Target, xylose isomerase from Verrucomicrobiota: MSKIPVSLQLWSLRDLTKDDFAATMAKVAEIGFAGVETAGYGNLDADGAAKAIAAAGLKVSGQHVGLGALRADLTKVAAEAHLLGTKHVICPSSPRSLFISPDACAQIGEELNEIGEKLRGYGLEFHYHNHAFELVELAGRRGFDWLLDAASPRNLLCQADVFWVHTGKKDPAQFIREQGRRIKLLHIKDDKEIGGGPVDFQAVFAAAESIGSVEWYVVEVEKYNHAPIESVRLSFEQLKKWGKA

Starting design, a 67-residue minibinder: GKEEERRIEKEARKLKKKEGLSDEQFKWALKKALKAFRNDPPFKELKSIAELFLAFARVYQPFVEAQ

Here is the predicted structure of the unmutated complex.
């Protein structure tokens, strides 16, 4: 079975992409990543970013798009996903204040379901990426469960972030198995560099590979012991040591 | 197929006139819309591809060097 390809969530290098997106893509490719996940386009527009990514020989594993942008102009979001050459659009968060009741979580899920239905009509797949706050227990279930249950899996998938699941005091590997084929993308994230924090990546990879649906391991490094580019490089090298890159 | 692409082009020409798109916007947006249609078989409705065509036309940026 071929390896799941590894991409980098570009938020990891947000200061570099703000300064020079194209030069940053060359560095990401030199490290050995197969692709990137966008979070804005730095100093470029969508078409420029798409060209810079392609010129570096990188694929796009997905596009993070905030809920505000999804609400404001969904057809623009869809056009930009196609320009990037990705089928995956991901909503990375929602207002934390809405995770106060099952009904509020379900209302978020219903809105995401409608967005996902429209995106599916444009040939795209839509995912929600969790943080820790979505895992709050509300009436005996996680807020994230209330959210996901309010949406059809045809319209809303889950990009599980294994560090935030761990931080939310849930077992990331068990969470992956529970969601099953609703997961096609994983954020591979730790406290700082991959492998240096609390996430049990052996269990995570075993679960991810067992469900059969994961298309990308998406590395994100948000806190650093070194310069961001070096922390990203060290994280990629750790995945190589584990035989995952 | 070819018949569906002809329908897309015909609709795009109506939209070009209605929205006052330049020849360059139209050609670029149509090229992107047809590429999206060819690469993704779930495009089943002309309305969806027409909406995407207009979205491409709106995001069209001619190449401009940084200052």
């Amino acid at each position: 079975m071929s390896k799941i390809p590894v991409s980098l969530q570009l938020w990891s290098l947000r200061d570099l992409t703000k300064d020079d997106f194209a030069a940053t893509m060359a560095k990401v490719a030199e490290i050995g990543f197969a692709g990137v996940e966008t979070a804005g386009y730095g100093n470029l527009d969508a078409d420029g970013a798409a060209k810079a990514i392609a010129a570096a020989g990188l694929k796009v594993s997905g596009q993070h798009v905030g809920l505000g942008a999804l609400r404001a102009d969904l057809t623009k979001v869809a056009a930009e996903a196609h320009l990037l050459g990705t089928k995956h659009v991901i909503c990375p968060s929602s207002p934390r204040s809405l995770f106060i009741s099952p009904d509020a979580c379900a209302q978020i899920g219903e809105e995401l379901n409608e967005i996902g239905e429209k995106l599916r009509g444009y040939g795209l797949e839509f995912h929600y990426h969790n943080h820790a706050f979505e895992l709050v227990e509300l009436a005996g279930r996680r807020g994230f469960d209330w959210l996901l249950d309010a949406a059809s899996p045809r319209n809303l998938l889950c990009q599980a972030d294994v560090f935030w699941v761990h931080t939310g005091k849930k077992d990331p590997a068990q969470f992956i198995r529970e969601q099953g084929r609703r997961i096609k993308l994983l954020h591979i994230k730790d406290d700082k560099e991959i492998g240096g924090g609390p996430v049990d990546f052996q269990a995570v990879f075993a679960a991810a590979e067992s469900i059969g649906s994961v298309e990308w391991y998406v590395v994100e490094v948000e806190k650093y012991n070194h310069a961001p580019i070096e922390s990203v490089r060290l994280s990629f090298e750790q995945l190589k040591k584990w035989g995952k890159a | 197929g070819k018949e569906e692409e002809r329908r897309i082009e015909k609709e795009a020409r109506k939209l070009k006139k209605k929205e006052g798109l330049s020849d360059e916007q139209f050609k670029w947006a149509l090229k992107k819309a047809l590429k999206a249609f060819r690469n993704d078989p779930p495009f089943k409705e002309l309305k969806s591809i027409a909406e995407l065509f207009l979205a491409f036309a709106r995001v069209y940026q001619p190449f401009v060097e940084a200052q």

The site comprised a mostly helical stretch of the target, from D73 to L83, and a neighboring patch around Y122. In binder helix 3, L52, A55 and F56 covered target T75, A78, A79, H82 and L83, while S48 and E51 met target Y122 and R58 paired with target D73. Binder helix 2 contributed W28, K32 and A36, and the intervening loop contributed D40 and F43. All structures and binding outcomes described here were computed, not measured.

## Variant 1: R58Y and F63G

Put simply, R58Y with F63G was predicted to make the binder hold the target less tightly. In helix 3, R58 had formed a salt bridge with target D73 and a hydrogen bond to T75, while F63 only grazed target K51. The variant could not be placed reliably. Losing the charge pair or introducing a helix-weakening glycine may have been responsible. The starting design remained the parent sequence.

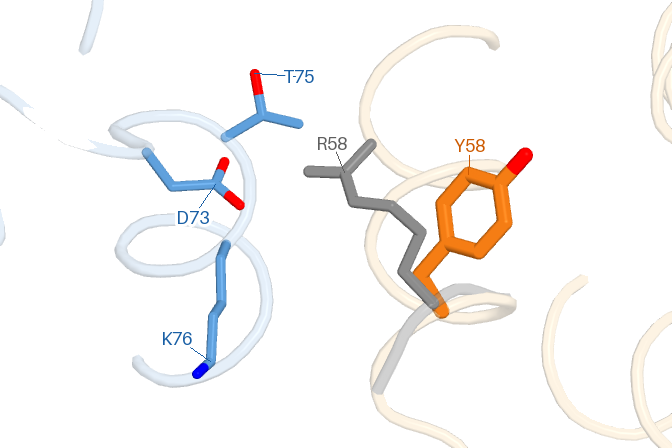
R58Y beside target D73, T75 and K76, with the old side chain in gray, the new one in orange and target residues in blue. The close-ups each come from a single predicted structure, whose polar contacts are dashed; the text follows the consensus of the predictions, so the two can differ.

## Variant 2: R58K

R58K had essentially no effect on predicted binding. Lysine preserved the positive charge that had faced target D73, which may explain the tolerance, although the modelled complex was too uncertain to confirm a salt bridge. The mutation was not adopted.

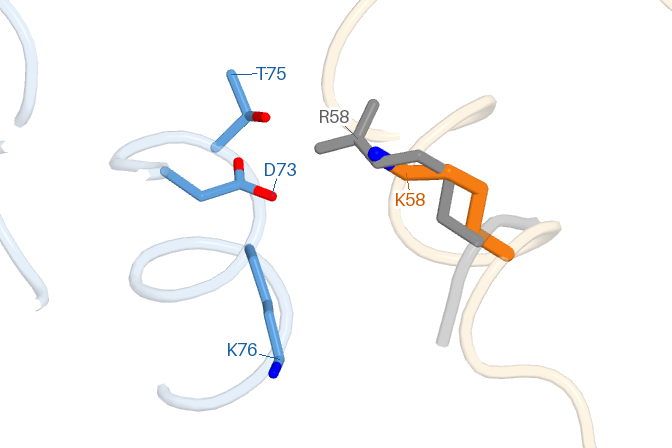
R58K with target D73, T75 and K76.

## Variant 3: D40N and F56H

For D40N with F56H, the prediction was reduced binding. Binder loop residue D40 had rested against target G123, and F56 in helix 3 against target A79, H82 and L83. No dependable binding geometry emerged. The more polar histidine plausibly suited that largely nonpolar patch poorly, but its effect was not separated from that of D40N. Both were discarded.

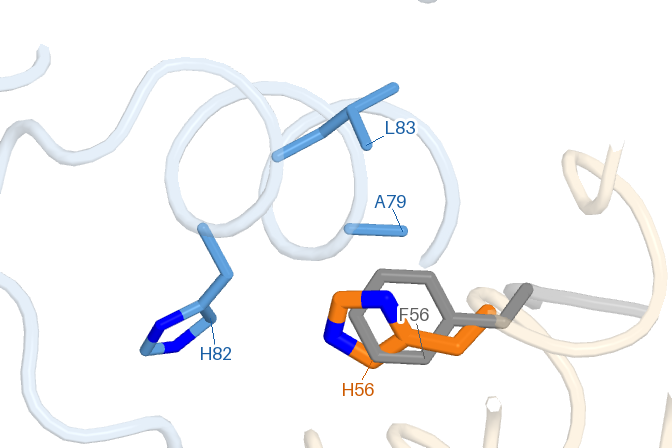
F56H with target A79, H82 and L83.

## Variant 4: S48N

The computed affinity of the S48N variant was higher than that of the parent sequence. Serine at this helix 3 position had contacted target Y122. Asparagine kept that contact, reached target G121 and hydrogen-bonded to its backbone, and binder F43 also gained contact with G121. The longer amide side chain probably spanned a gap that serine could not. S48N was carried forward.

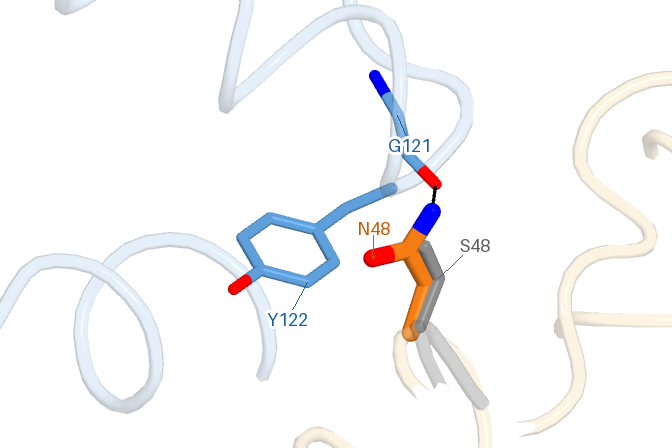
S48N with target G121 and Y122.

## Variant 5: E51T

In short, E51T made the binder hold far less tightly in the model. From helix 3, E51 had both lain against target Y122 and hydrogen-bonded to it. The variant had no trustworthy placement, but threonine, being short and β-branched, probably could not reach the tyrosine and may also have suited the helix less well. E51 was retained.

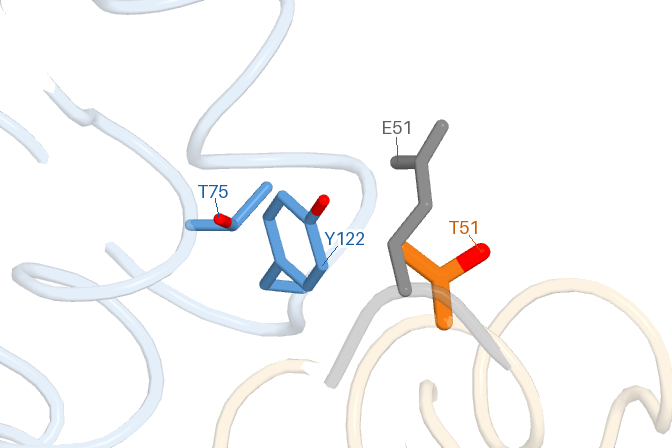
E51T with target T75 and Y122.

## Variant 6: F43L

F43L was favorable for predicted binding. Phenylalanine in the binder loop had touched target G121 and Y122, whereas leucine touched only Y122, so the contacts did not explain the gain. A more compact nonpolar side chain may simply have fitted more easily beside the tyrosine ring. F43L joined the parent sequence.

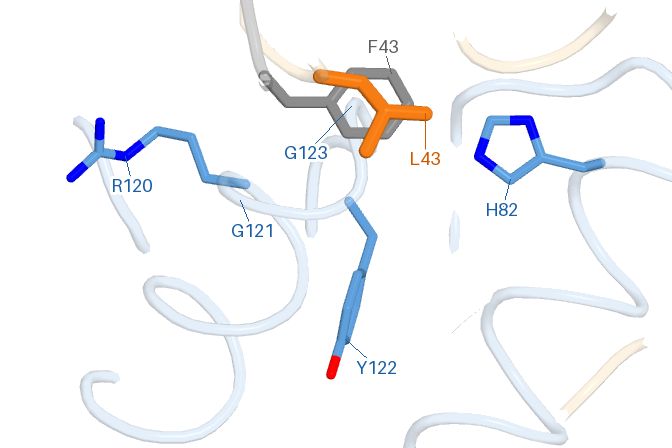
F43L with target H82, R120, G121, Y122 and G123.

## Variant 7: L43S and L52R

The prediction for L43S with L52R was a large reduction in binding. Binder L43 had leaned on target Y122, and L52 in helix 3 had nestled among target A78, A79, H82 and Y122. The new complex could not be modelled with confidence. Burying a charge at the center of the interface would be costly, as might shrinking the loop leucine to a polar serine. Neither mutation was kept.

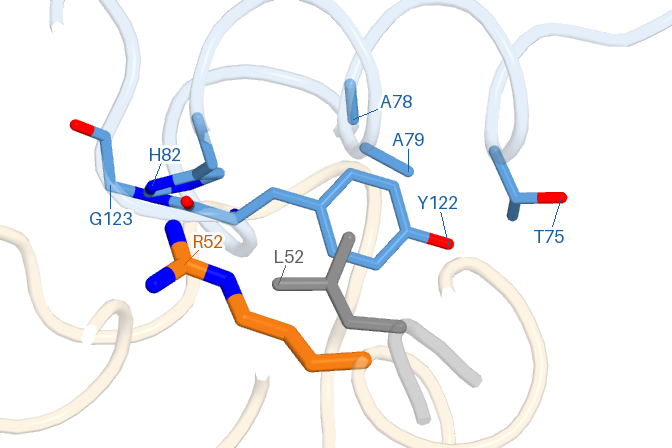
L52R, with the variant laid onto the earlier design's pose, beside target T75, A78, A79, H82, Y122 and G123.

## Variant 8: E51Q

Compared with the parent sequence, the E51Q variant had lower computed affinity. Glutamine still hydrogen-bonded to target Y122, but its packing shifted from that ring to target T75. Binder D40 and N48 also lost their packing against target G123 and G121, respectively. The hydrogen bond alone thus seemed insufficient, and glutamate may have seated this end of the binder better. E51 stayed.

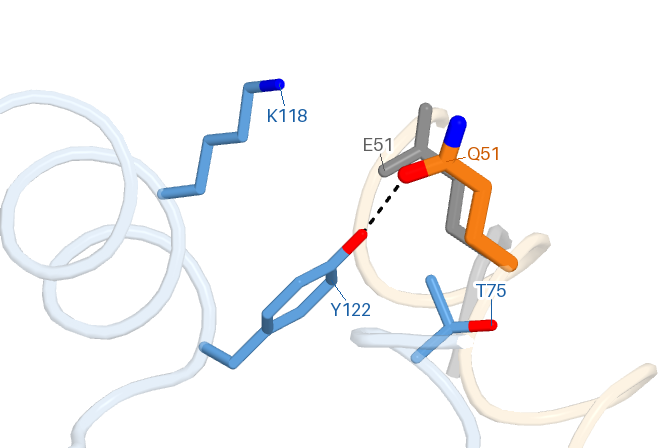
E51Q with target T75, K118 and Y122.

## Variant 9: L52M

Put plainly, L52M was predicted to loosen the binder's hold greatly. Methionine kept leucine's contacts with target A78, H82 and Y122 but missed A79. Packing was also lost between binder N48 and target G121, and between binder E51 and target Y122. This central position appeared to need the branched shape of leucine as well as its hydrophobicity. L52 was retained.

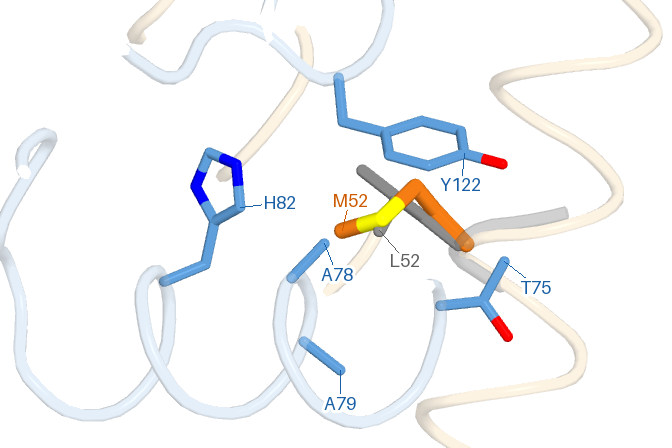
L52M with target T75, A78, A79, H82 and Y122.

## Variant 10: P62E and F63K

Together, P62E and F63K were strongly favorable for modelled binding. Neither helix 3 position had engaged the target consistently in the parent sequence. E62 now formed a salt bridge with target K76, and K63 lay against target D47, although each also approached a like charge (target E80 and K51, respectively). Charge pairing may have outweighed that repulsion, and removing proline may have steadied the helix. Both were carried forward, with their separate contributions unresolved.

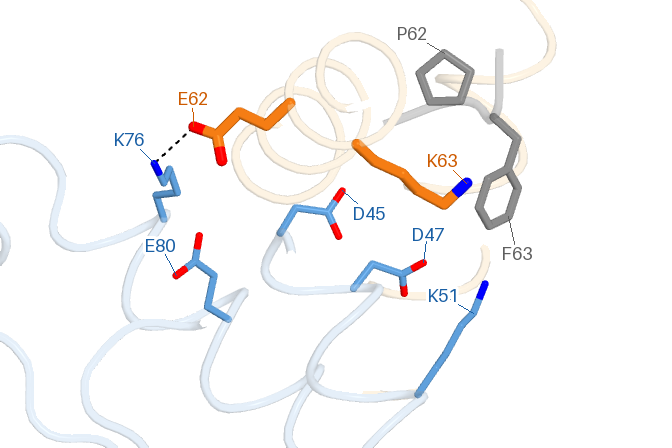
F63K and P62E, with the old binder laid onto the new pose, beside target D45, D47, K51, K76 and E80.

## Variant 11: L43Y and F56M

For L43Y with F56M, the prediction was sharply reduced binding. Tyrosine in the binder loop kept the contact with target Y122 and added G123, while M56 met target A79 and L83 as phenylalanine had. These contacts did not account for the loss. An aromatic ring may have crowded position 43, consistent with F43L, or flexible methionine may have covered its patch less well. Both were rejected.

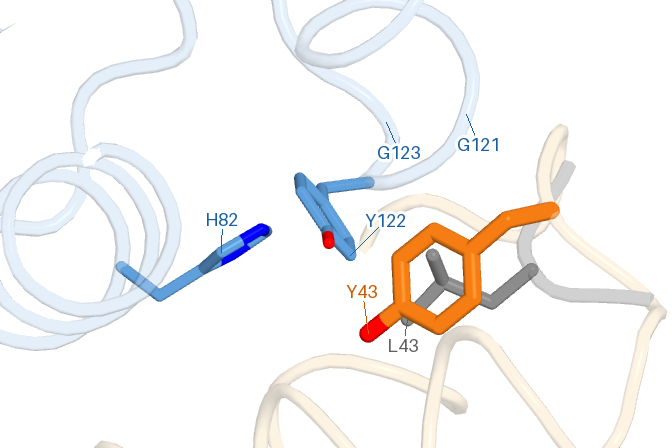
L43Y with target H82, G121, Y122 and G123.

## Variant 12: P42G and V59I

The variant carrying P42G and V59I had higher predicted affinity than the parent sequence. In helix 3, V59 had only skimmed target K76, A79, E80 and L83, whereas the larger isoleucine settled against K76 and L83. In the binder loop, P42 had lacked a stable contact; G42 brushed target R120, G121 and G123, and D40 gained contact with target H82. Fuller packing, a freer loop or both could have helped. Both mutations were kept.

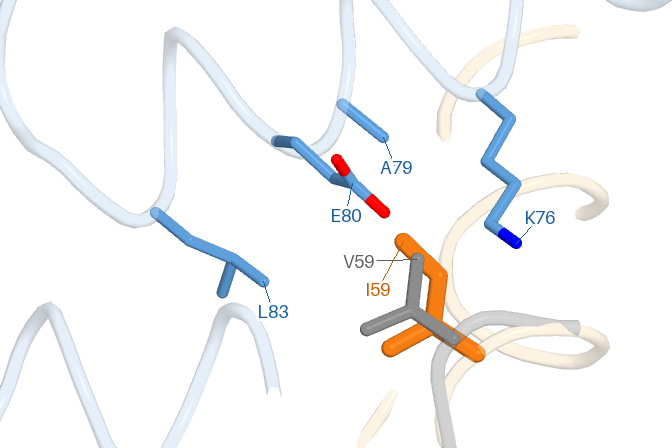
V59I with target K76, A79, E80 and L83.

## Variant 13: N48P

In the model, N48P left the binder holding about as tightly as before. Proline stayed against target G121 and Y122 but gave up the hydrogen bond to the G121 backbone, while binder L52 gained contact with target H82. That contact, or the rigidity of proline, may have offset the lost bond. The parent sequence kept N48.

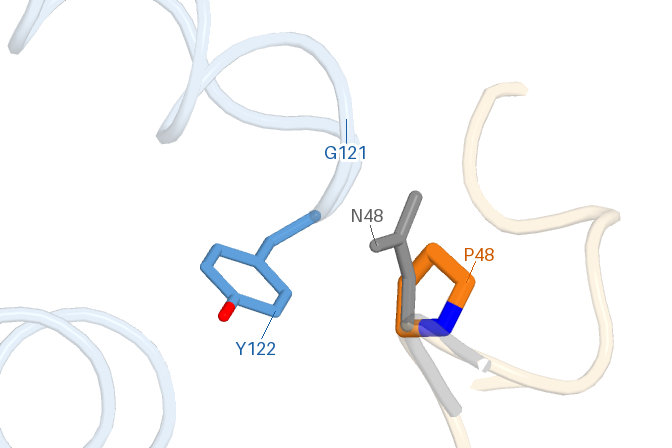
N48P with target G121 and Y122.

## Variant 14: D40S and R58K

D40S with R58K was favorable for computed binding. Binder D40 had pressed against target H82 and G123, which serine touched only lightly. K58 maintained the salt bridge to target D73 but lacked arginine's hydrogen bond to T75. These diminished contacts did not explain the improvement. The earlier neutral result for R58K hinted at a role for D40S, but came from a different parent sequence. Both were carried forward.

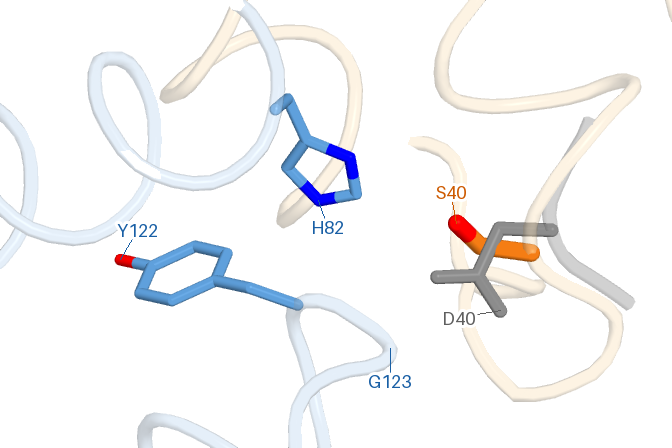
D40S with target H82, Y122 and G123.

## Variant 15: A36P and K63N

The prediction for A36P with K63N was much weaker binding. Proline preserved alanine's contact with target H82, but could have distorted binder helix 2. K63 had lain against target D47 and, in this parent sequence, formed a salt bridge with it; the shorter, neutral asparagine made only glancing contact with target D45 and D47. Either change could have caused the loss, and neither was adopted.

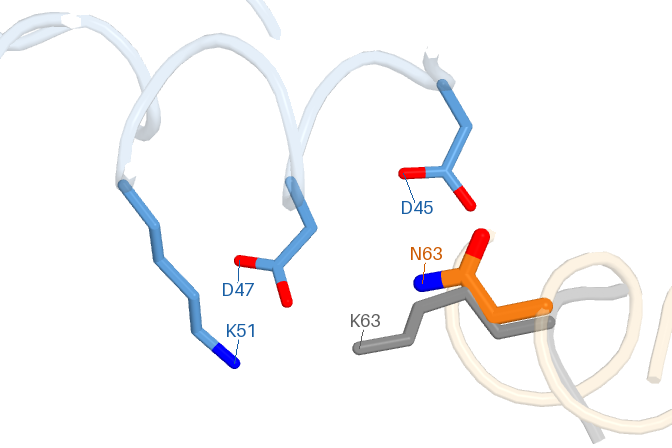
K63N with target D45, D47 and K51.

## Variant 16: W28F

The computed affinity of the W28F variant was about the same as that of the parent sequence. Tryptophan in helix 2 had rested on target L83, whereas phenylalanine met target D47. Binder F56 gained contact with target H82, and binder K63 lost its packing against D47. These exchanges may have roughly cancelled. W28 was retained.

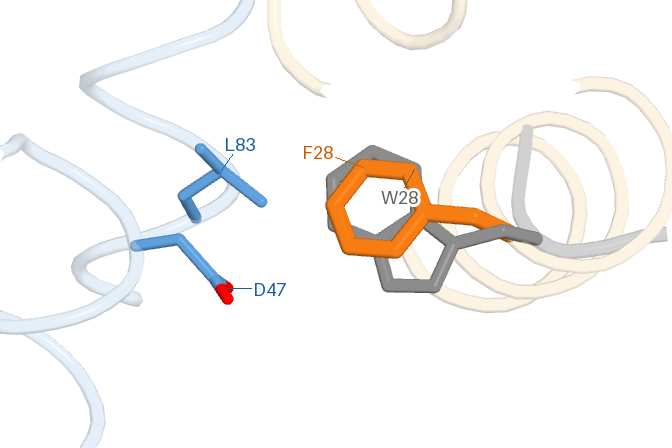
W28F with target D47 and L83.

## Final design and interface preferences

The best design of the series was variant 14: GKEEERRIEKEARKLKKKEGLSDEQFKWALKKALKAFRNSPGLKELKNIAELFLAFAKIYQEKVEAQ

It carried D40S, P42G, F43L, S48N, R58K, V59I, P62E and F63K. Its interface was modelled with confidence, and its predicted binding was far better than that of the starting design.

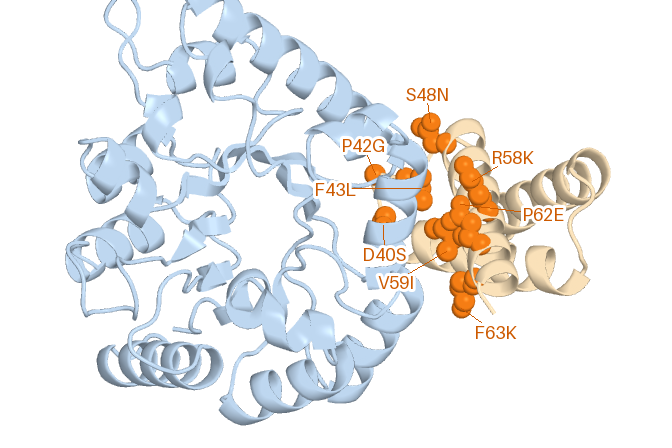
The final complex, with the target in pale blue, the binder in pale orange and side chains that differ from the start as orange spheres.

The predictions favored a closely fitted nonpolar center on binder helix 3: L52 against target A78, A79 and Y122, A55 against T75, F56 against A79 and L83, and I59 against L83. Binder W28, K32 and A36 flanked it at target L83 and H82, with phenylalanine tolerated at 28. Around target Y122, the preferred binder residues were leucine at 43, a hydrogen-bonding glutamate at 51, and asparagine or proline at 48. At the rim, the predictions favored complementary charges: lysine or arginine at 58 for target D73, glutamate at 62 for target K76, and lysine at 63 for target D47.

The clearest changes to avoid, according to the predictions, were threonine or glutamine at binder position 51 and methionine at 52. Proline at 36, asparagine at 40, serine or tyrosine at 43, arginine at 52, histidine or methionine at 56, tyrosine at 58, and glycine or asparagine at 63 also appeared in disfavored variants, but were tested only in pairs, so their individual effects remained uncertain.